Interviewer: The target is a 4'-phosphopantetheinyl transferase from Pricia: MTLLPENEVQLWYFKVDEFLKDVESYANLLSLKETARADSFKFDKDRTVYILARGLLRILSGRYLNKIPKKIKFDYGEYGKPGYKFQNPIAFNISHSGNMIVMAFARNCEIGVDIEKIKDDFDVIDIAHHFFSPDEIQTLKALPEQEQVYGFYRCWTRKESFIKAKGSGLSFPLTSFSVSLDVDYAELLRTDWDSTEKKEWQLFTFTTTKDYLGALSVKGNVESIRQMKWHGS

The starting minibinder is: MLTLEEQKAVLKRLYEIADKAMAESLALIAEVREAGDLELARKLAESHDRMRGGFLDIMIWLSQRINRTDREIKAAQ

A model of the two together, with the target as the first chain:
């Protein structure tokens, strides 16, 4: 089956509020451990998001792996990045922000995804000083003021997607690497621990709906991204 | 009952607390790594990575509230 072709990232997004009445059916797909984790959340909203995300992850994984969703075993490693407990060519990563959940799947690569609901009316440059490298901050300051919020989220999502793709292997400060802030392209610009590593990674920016911005980081050879909305089947 | 100026001061203080906590977490991880306990340093870094999104969220929220309080102060003048 060529459901997930080589060199293609398949990116799923779905809106949480469209599935609020389906939570129980997704909950039935969860393992005992996942059910216990869901029940540990203090707020119903967080519990709902967890159930929908884990349930959908199991459904999509079942399709890609040709396995029964509930029987799929995940390993969280000692660093917390979720993966499949068994050897296989498919990698995945998930992210949630606001009303949006995204999941990226690809073959034979390391992958990370981040999605963020775009907020405004905050001191963009001041906050950037706490999270970005000096060269990223300089680039951000050079943008017109009304574009700085979007530059901030491009930088943040690109950095977060890269960190997630590396897993816990990246033990370096956020200042030890830099990403581009350009609208037209996403790129890893500097990796201080190994100046050649930046060439092994491809970065992409995507949107799902108007109020969201996301990024993908891939260590592998990716030629295309296929973005799909989850409709419930 | 706090005045608008006093409310703003509280929000700024919380912002500074969040920023300091993030910086001190990173400094502690660096100290553990320098001491040679690489396994503990990796676990602490993983925990910090999970918290980083939360730090961003609360600092943005606080920044938004500070800006709102400033506008209310100016409108009251």
């Amino acid at each position: 089956m060529t459901l997930l072709p080589e060199n293609e990232v398949q990116l799923w997004y779905f809106k949480v509020d469209e599935f609020l009445k389906d939570v129980e059916s997704y909950a039935n797909l969860l393992s005992l451990k996942e059910t216990a984790r869901a029940d540990s959340f203090k707020f119903d909203k967080d519990r709902t998001v967890y159930i929908l995300a884990r349930g959908l992850l199991r459904i999509l994984s079942g399709r890609y792996l040709n396995k029964i969703p509930k029987k799929i075993k995940f390993d969280y490693g000692e660093y917390g990045k979720p993966g499949y407990k068994f050897q296989n060519p498919i990698a995945f990563n998930i992210s949630h922000s606001g009303n949006m959940i995204v999941m990226a799947f690809a073959r034979n690569c390391e992958i990370g995804v981040d999605i963020e609901k775009i907020k405004d009316d905050f001191d963009v440059i001041d906050i950037a000083h706490h999270f970005f490298s000096p060269d990223e901050i300089q680039t951000l300051k050079a943008l017109p003021e009304q574009e700085q919020v979007y530059g901030f989220y491009r930088c943040w999502t690109r950095k977060e997607s890269f960190i997630k793709a590396k897993g816990s292997g990246l033990s370096f400060p956020l200042t030890s690497f830099s990403v581009s802030l350009d609208v037209d392209y996403a790129e890893l610009l500097r990796t201080d621990w190994d100046s050649t590593e930046k060439k092994e990674w491809q970065l992409f920016t995507f949107t799902t709906t108007k109020d969201y911005l996301g990024a993908l980081s891939v260590k592998g050879n990716v030629e295309s991204i296929r973005q799909m909305k989850w409709h419930g089947s | 009952m706090l005045t608008l100026e006093e409310q703003k001061a509280v929000l700024k203080r919380l912002y500074e607390i969040a920023d300091k906590a993030m910086a001190e977490s990173l400094a502690l991880i660096a100290e553990v790594r320098e001491a040679g306990d690489l396994e503990l340093a990796r676990k602490l870094a993983e925990s910090h990575d999970r918290m980083r999104g939360g730090f961003l969220d609360i600092m943005i929220w606080l920044s938004q509230r500070i800006n709102r309080t400033d506008r209310e102060i100016k409108a009251a003048q």

Where do they meet?

Designer: Two binder helices lie against a helical target surface bearing Ile127, His130, Phe131, Phe152 and Trp156. Loops flank it, including Lys119 to Asp123 and those around Tyr79 and Ser171. Every structure and effect on binding here is a computational call from a predicted interface, not a measurement.

Interviewer: The first trial makes the binder replacements Leu56 to Ile, Ile60 to Leu and Asn67 to Pro. Leu56 touches the target's Phe131, Phe152 and Trp156; Ile60 meets Lys119, Phe122 and Ile127; Asn67 hydrogen-bonds to Asp121's backbone. Does this affect binding at all?

Designer: Yes, predicted binding weakens greatly. Ile56 loses Phe152, Leu60 shifts toward Phe152 and Trp156, and Pro67 loses the hydrogen bond. Proline may also distort the helix, but the causes are inseparable.

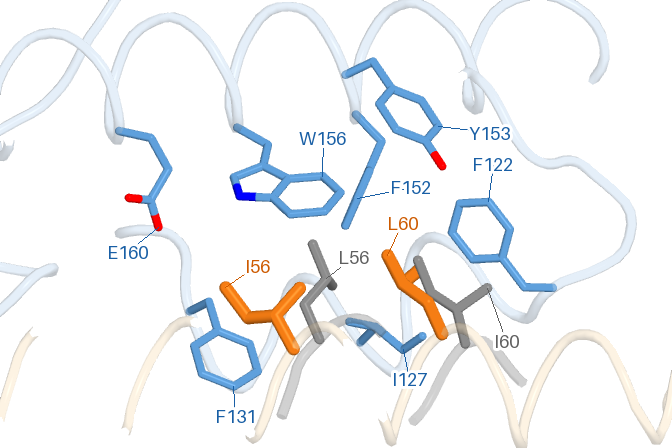
Ile60 to Leu and Leu56 to Ile near target Phe122, Phe131 and Trp156, with old side chains gray, new ones orange and target residues blue. Here and below, any dashes link polar atoms that lie close in one sampled model; the description keeps to bonds found in a majority of the models.

Interviewer: Next come Met22 to Leu and Met59 to Phe. Both methionines rest against the target's His130 and Phe131. Should I worry?

Designer: No, binding is predicted to improve, making this the incumbent, or best so far. Leu22 keeps only Phe131, while Phe59 keeps both and adds Ile127. A rigid ring plausibly suits this hydrophobic patch, though neither replacement is isolated.

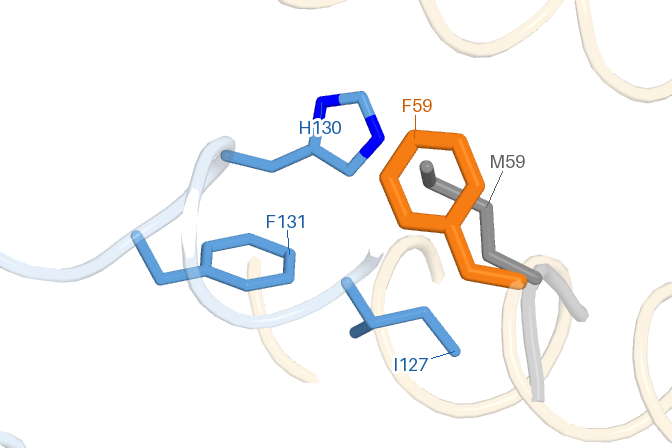
Met59 to Phe beside target Ile127, His130 and Phe131.

Interviewer: Take Arg33 to Tyr, Glu46 to Asp and Asp49 to Asn. The originals contact the target's Ser171, Tyr79 with Ser168, and Ile163, respectively. Does binding improve on the incumbent?

Designer: No, it is predicted to be on a par, so the incumbent stays. Tyr33 loses contact, while Asp46 and Asn49 keep their partners, probably because those replacements are conservative.

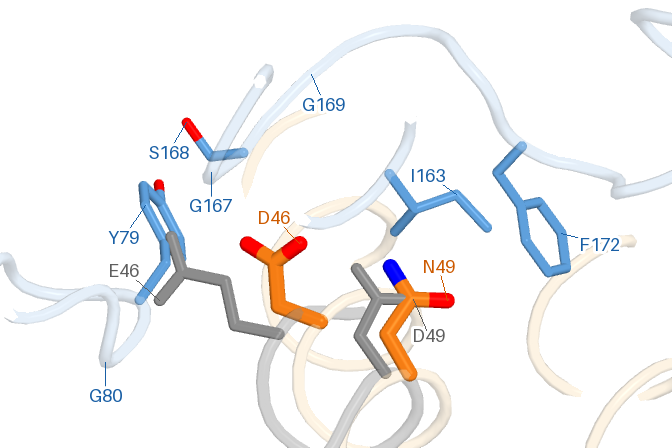
Glu46 to Asp and Asp49 to Asn near target Tyr79, Ile163 and Ser168.

Interviewer: What about Leu22 to Phe, Arg52 to Tyr and Asp57 to Leu? Leu22 touches target Phe131, Arg52 lies against Phe131 and Trp156 and salt-bridges Glu160, and Asp57 grazes Lys119. Is binding left intact?

Designer: Yes, essentially untouched in the prediction, and nothing is kept. Phe22 and Leu57 retain the same neighbors. Tyr52 meets Phe131 and Leu174 without the salt bridge, so added packing may offset that loss.

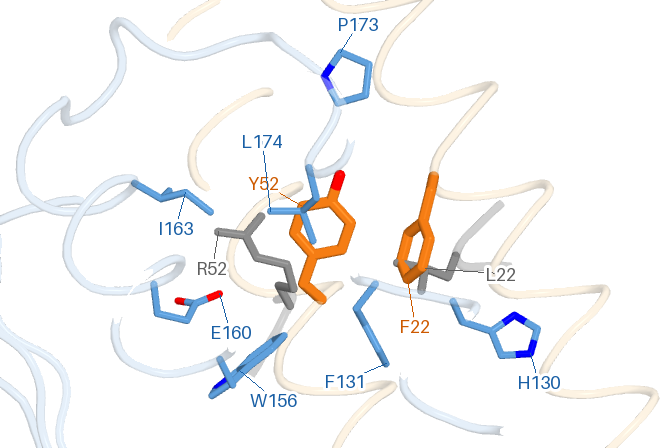
Arg52 to Tyr and Leu22 to Phe near target Phe131, Trp156 and Glu160.

Interviewer: Does Arg50 to Gln with Arg52 to Ile do anything? Arg50 skims the target's Glu78 and Tyr79, and Arg52 has its aromatic contacts and Glu160 bridge.

Designer: Yes, modelled binding weakens, so both are dropped. Gln50 loses contact. Ile52 touches Phe131, Trp156 and Leu174 but cannot pair with Glu160. Tyrosine also lacked the bridge, so perhaps a short, wholly nonpolar side chain compensates less well.

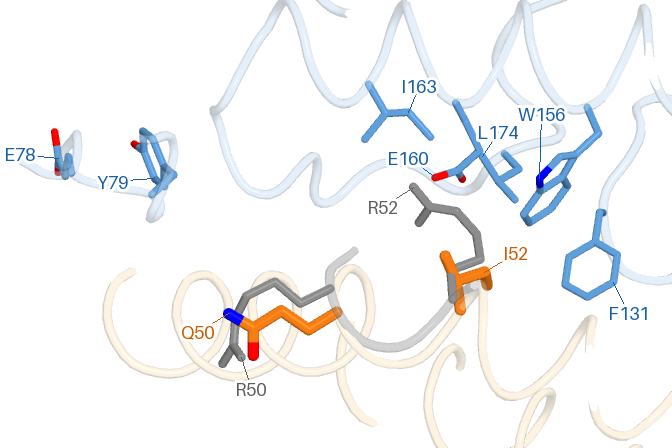
Arg52 to Ile and Arg50 to Gln near target Tyr79, Trp156 and Glu160.

Interviewer: Could Ser47 to Thr and Asn67 to Arg wreck binding? Ser47 brushes target Tyr79, and Asn67 bonds to Asp121's backbone.

Designer: No, they seem to leave predicted binding alone, and the incumbent stands. Thr47 settles against Tyr79, while Arg67 touches Phe122 and salt-bridges Asp121 and Asp123. Such charge pairs may gain little when exposed to water.

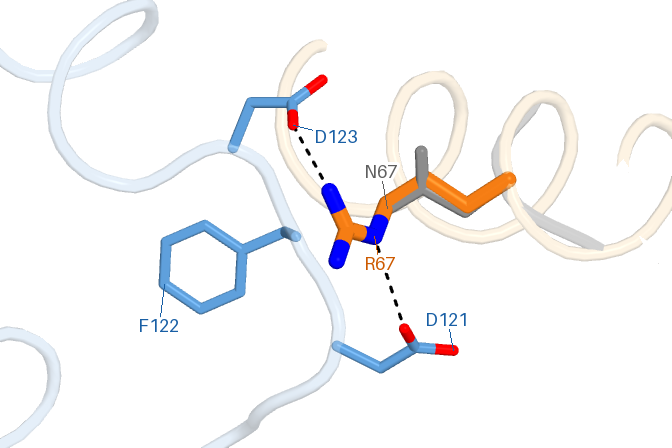
Asn67 to Arg beside target Asp121, Phe122 and Asp123.

Interviewer: Now Phe59 to Lys and Ile60 to Gly. Phe59 covers the target's Ile127, His130 and Phe131, and Ile60 meets Lys119 and Phe122. Is that an improvement?

Designer: No, predicted binding declines sharply, and the pair is discarded. The binder cannot be placed reliably, so new contacts are unknown. Putting charge against a hydrophobic patch while removing the neighboring side chain probably undermines the interface.

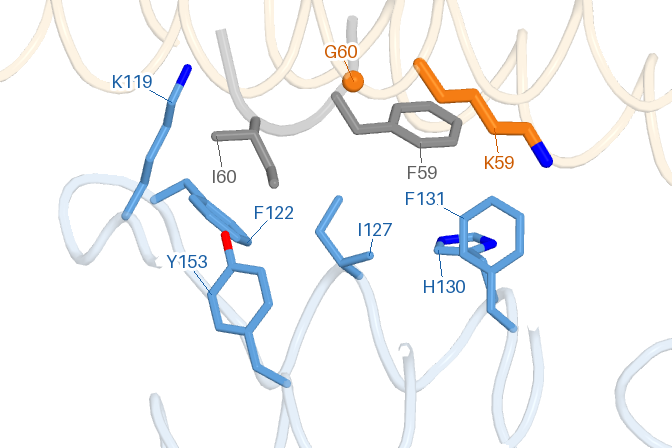
Phe59 to Lys and Ile60 to Gly near target Phe122, Ile127 and Phe131.

Interviewer: Does binding survive Lys43 to Arg and Glu46 to Lys? Lys43 grazes target Tyr79, while Glu46 contacts Tyr79 and Ser168.

Designer: Yes, it is computed to be about the same, so the incumbent remains. Arg43 has no lasting contact, and Lys46 keeps Tyr79. Charge at 46 apparently matters little.

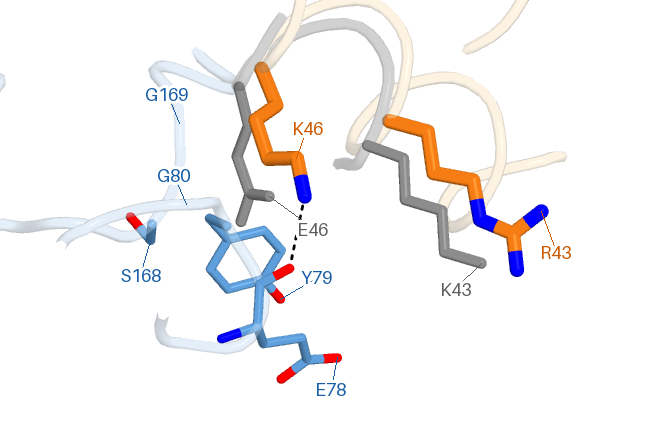
Glu46 to Lys and Lys43 to Arg near target Glu78, Tyr79 and Ser168.

Interviewer: Consider Ile29 to Val and Arg68 to Lys, where neither original touches the target consistently. Any effect?

Designer: Yes, predicted binding weakens, and neither is kept. The new residues also stay off the target. Binder Arg42 trades Ser168 for Tyr79, but the contacts don't explain the decline.

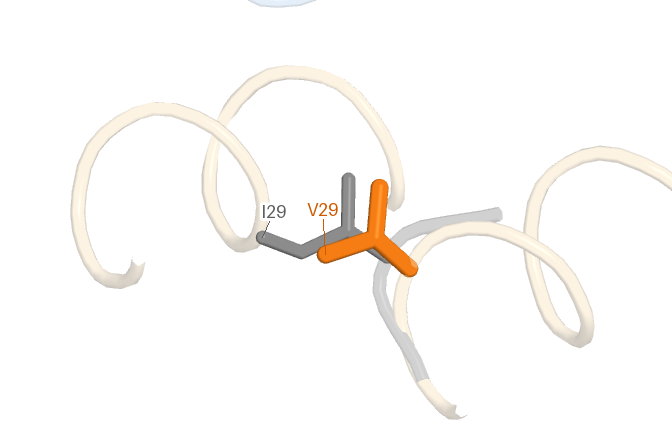
Ile29 to Val, with no target residue close enough to draw.

Interviewer: Should Glu46 to Gln, Arg50 to Glu and Ile58 to Gly worry me? Glu46 touches the target's Tyr79 and Ser168, Arg50 skims Glu78 and Tyr79, and Ile58 has no regular partner.

Designer: No, they are expected to enhance binding, and this becomes the incumbent. None of the new residues holds a target contact. Elsewhere, binder Tyr15 gains packing against Asp126 and Ile127 but loses its His130 hydrogen bond, Leu26 gains Ser171, and Leu22 leaves Phe131. The binder may sit differently, but no single replacement earns the credit.

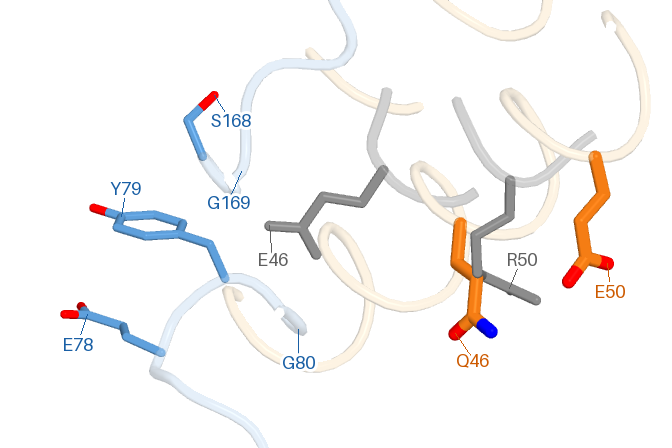
Glu46 to Gln and Arg50 to Glu near target Glu78, Tyr79 and Ser168.

Interviewer: Do Phe55 to Glu and Gln64 to Thr beat that incumbent? Phe55 has no persistent target contact, and Gln64 hydrogen-bonds to target Asp120's backbone.

Designer: No, modelled binding falls steeply, so both are dropped. Glu55 lies against Phe131, and Thr64 bonds to Asp121's backbone instead. A carboxylate beside that hydrophobic ring is plausibly costly, though the shorter Thr64 may contribute.

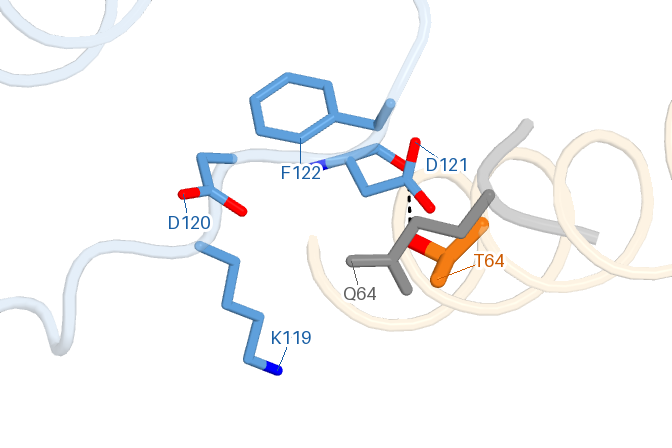
Gln64 to Thr beside target Asp120, Asp121 and Phe122.

Interviewer: Do Val10 to Ala and Asp49 to Ser leave binding intact? Val10 is off the interface, and Asp49 just reaches target Ile163.

Designer: Yes, the prediction is essentially unchanged, as is the incumbent. Ala10 stays clear and Ser49 still grazes Ile163, suggesting neither position contributes much.

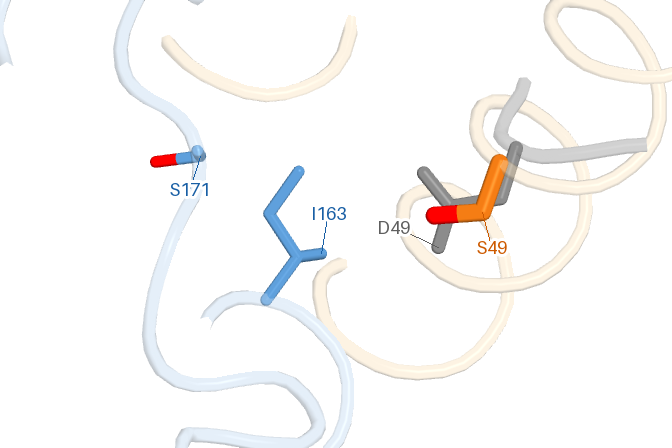
Asp49 to Ser near target Ile163 and Ser171.

Interviewer: Does Leu26 to Thr with His48 to Asn matter? Leu26 rests on the target's Ser171 and Pro173, while His48 has no stable partner.

Designer: Not really, the pair is predicted neutral and isn't kept. Thr26 retains both contacts and adds Phe172, and Asn48 stays clear. This loop seems to accept a smaller, more polar neighbor.

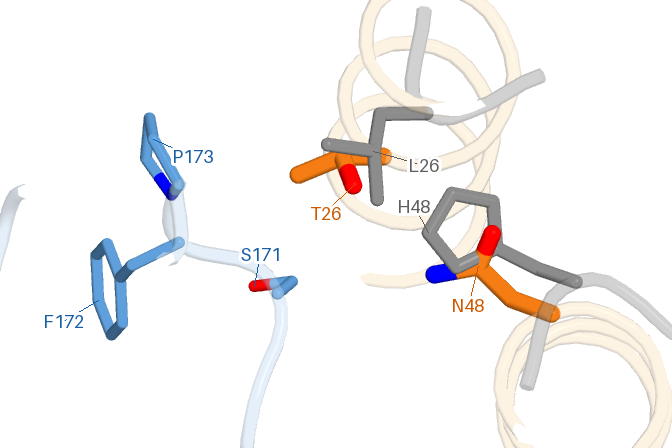
Leu26 to Thr and His48 to Asn near target Ser171, Phe172 and Pro173.

Interviewer: Might Leu38 to Val and Ile60 to Gln do damage? Leu38 brushes target Glu78, and Ile60 meets Lys119 and Phe122.

Designer: No, computed binding holds level, and the incumbent stays. Val38 loses contact. Gln60 keeps Phe122 and hydrogen-bonds to Lys119 and Tyr153, which may repay the lost hydrophobic surface.

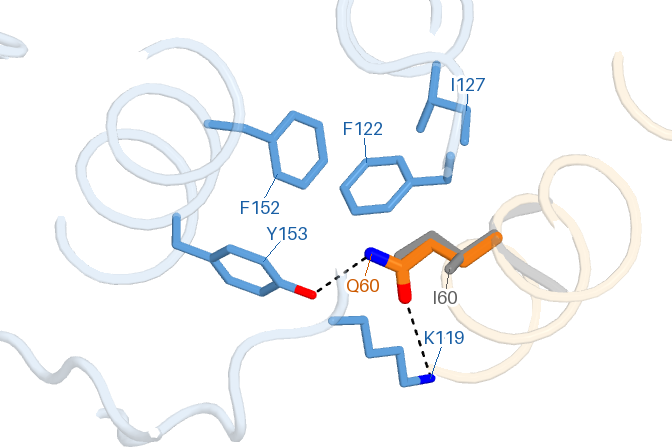
Ile60 to Gln near target Lys119, Phe122 and Tyr153.

Interviewer: How do Phe59 to Leu, Ile60 to Lys and Gln64 to Lys compare? Phe59 covers the target's Ile127, His130 and Phe131, Ile60 meets Lys119 and Phe122, and Gln64 bonds to Asp120's backbone.

Designer: Predicted binding is far below the incumbent's, so none is kept. Leu59 loses His130, Lys60 touches Phe122 and Ile127, and Lys64 salt-bridges Asp121. Binder Arg52 and Leu56 also shed hydrophobic contacts. Losing the ring and putting positive charge near Lys119 could both hurt.

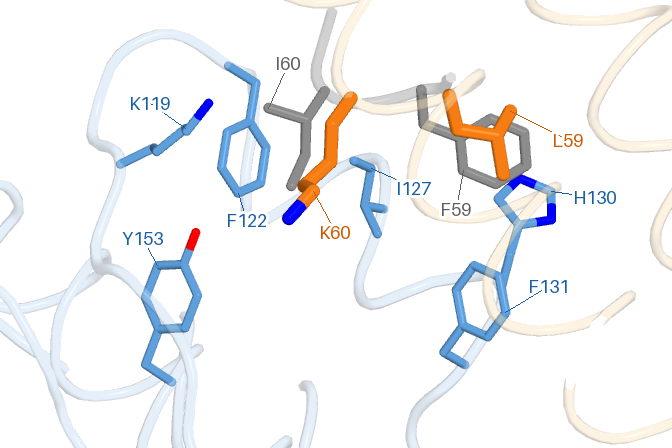
Ile60 to Lys and Phe59 to Leu near target Lys119, Phe122 and His130.

Interviewer: Is binding preserved with Tyr15 to Ile and Leu26 to Pro? Tyr15 hydrogen-bonds to target Asp126 and lies against it, Ile127 and His130. Leu26 touches Ser171 and Pro173.

Designer: No, the prediction shows it impaired, and both are dropped. Ile15 keeps only His130, and Pro26 shifts to Leu170. The missing hydroxyl or a proline-distorted helix could be responsible.

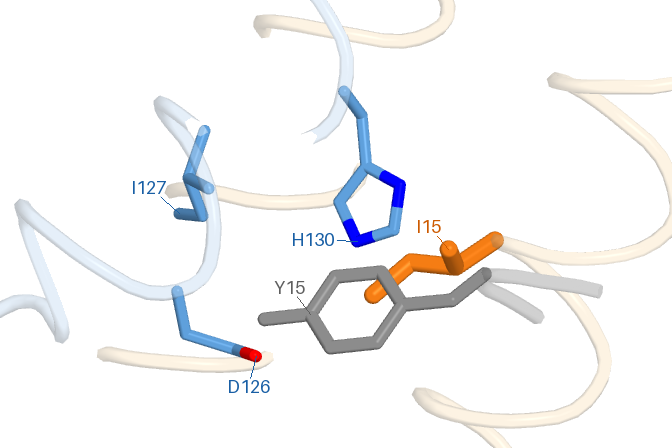
Tyr15 to Ile beside target Asp126, Ile127 and His130.

Interviewer: Which design is best overall?

Designer: The one carrying Met22 to Leu, Met59 to Phe, Glu46 to Gln, Arg50 to Glu and Ile58 to Gly. It is predicted to bind far better than the start, with a confidently modelled interface: MLTLEEQKAVLKRLYEIADKALAESLALIAEVREAGDLELARKLAQSHDEMRGGFLDGFIWLSQRINRTDREIKAAQ

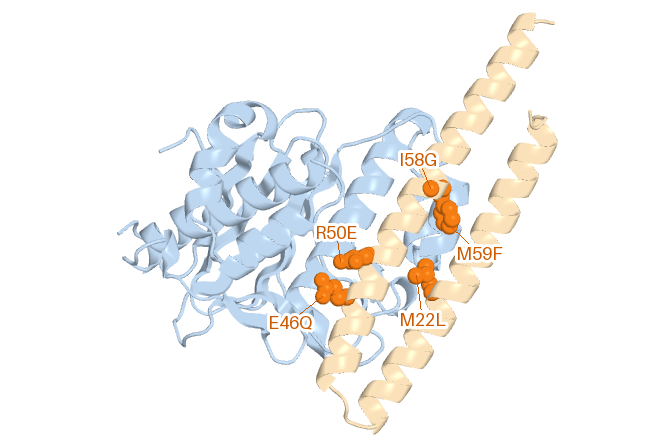
The final complex, with the target pale blue, the binder pale orange and changed side chains as orange spheres.

Interviewer: What does this target want from a binder?

Designer: The predictions favor a hydrophobic center, with binder Phe59 over the target's Ile127, His130 and Phe131, and Leu56 against Phe131, Phe152 and Trp156. Position 60 suits isoleucine or an uncharged hydrogen-bonding residue like glutamine. Arg52 combines packing with a bridge to Glu160, though tyrosine is tolerated. Around these, binder Tyr15 bonds to target Asp126, and Ser63, Gln64, Asn67 and Arg71 supply polar contacts along the acidic Asp120 to Asp123 loop. Binder positions 46 and 49 look permissive.

Because replacements came in groups, the cautions are inferences: avoid charge at 55, 59 or 60, glycine at 60, and proline within the helices, and don't expect extra salt bridges at the rim to raise predicted affinity.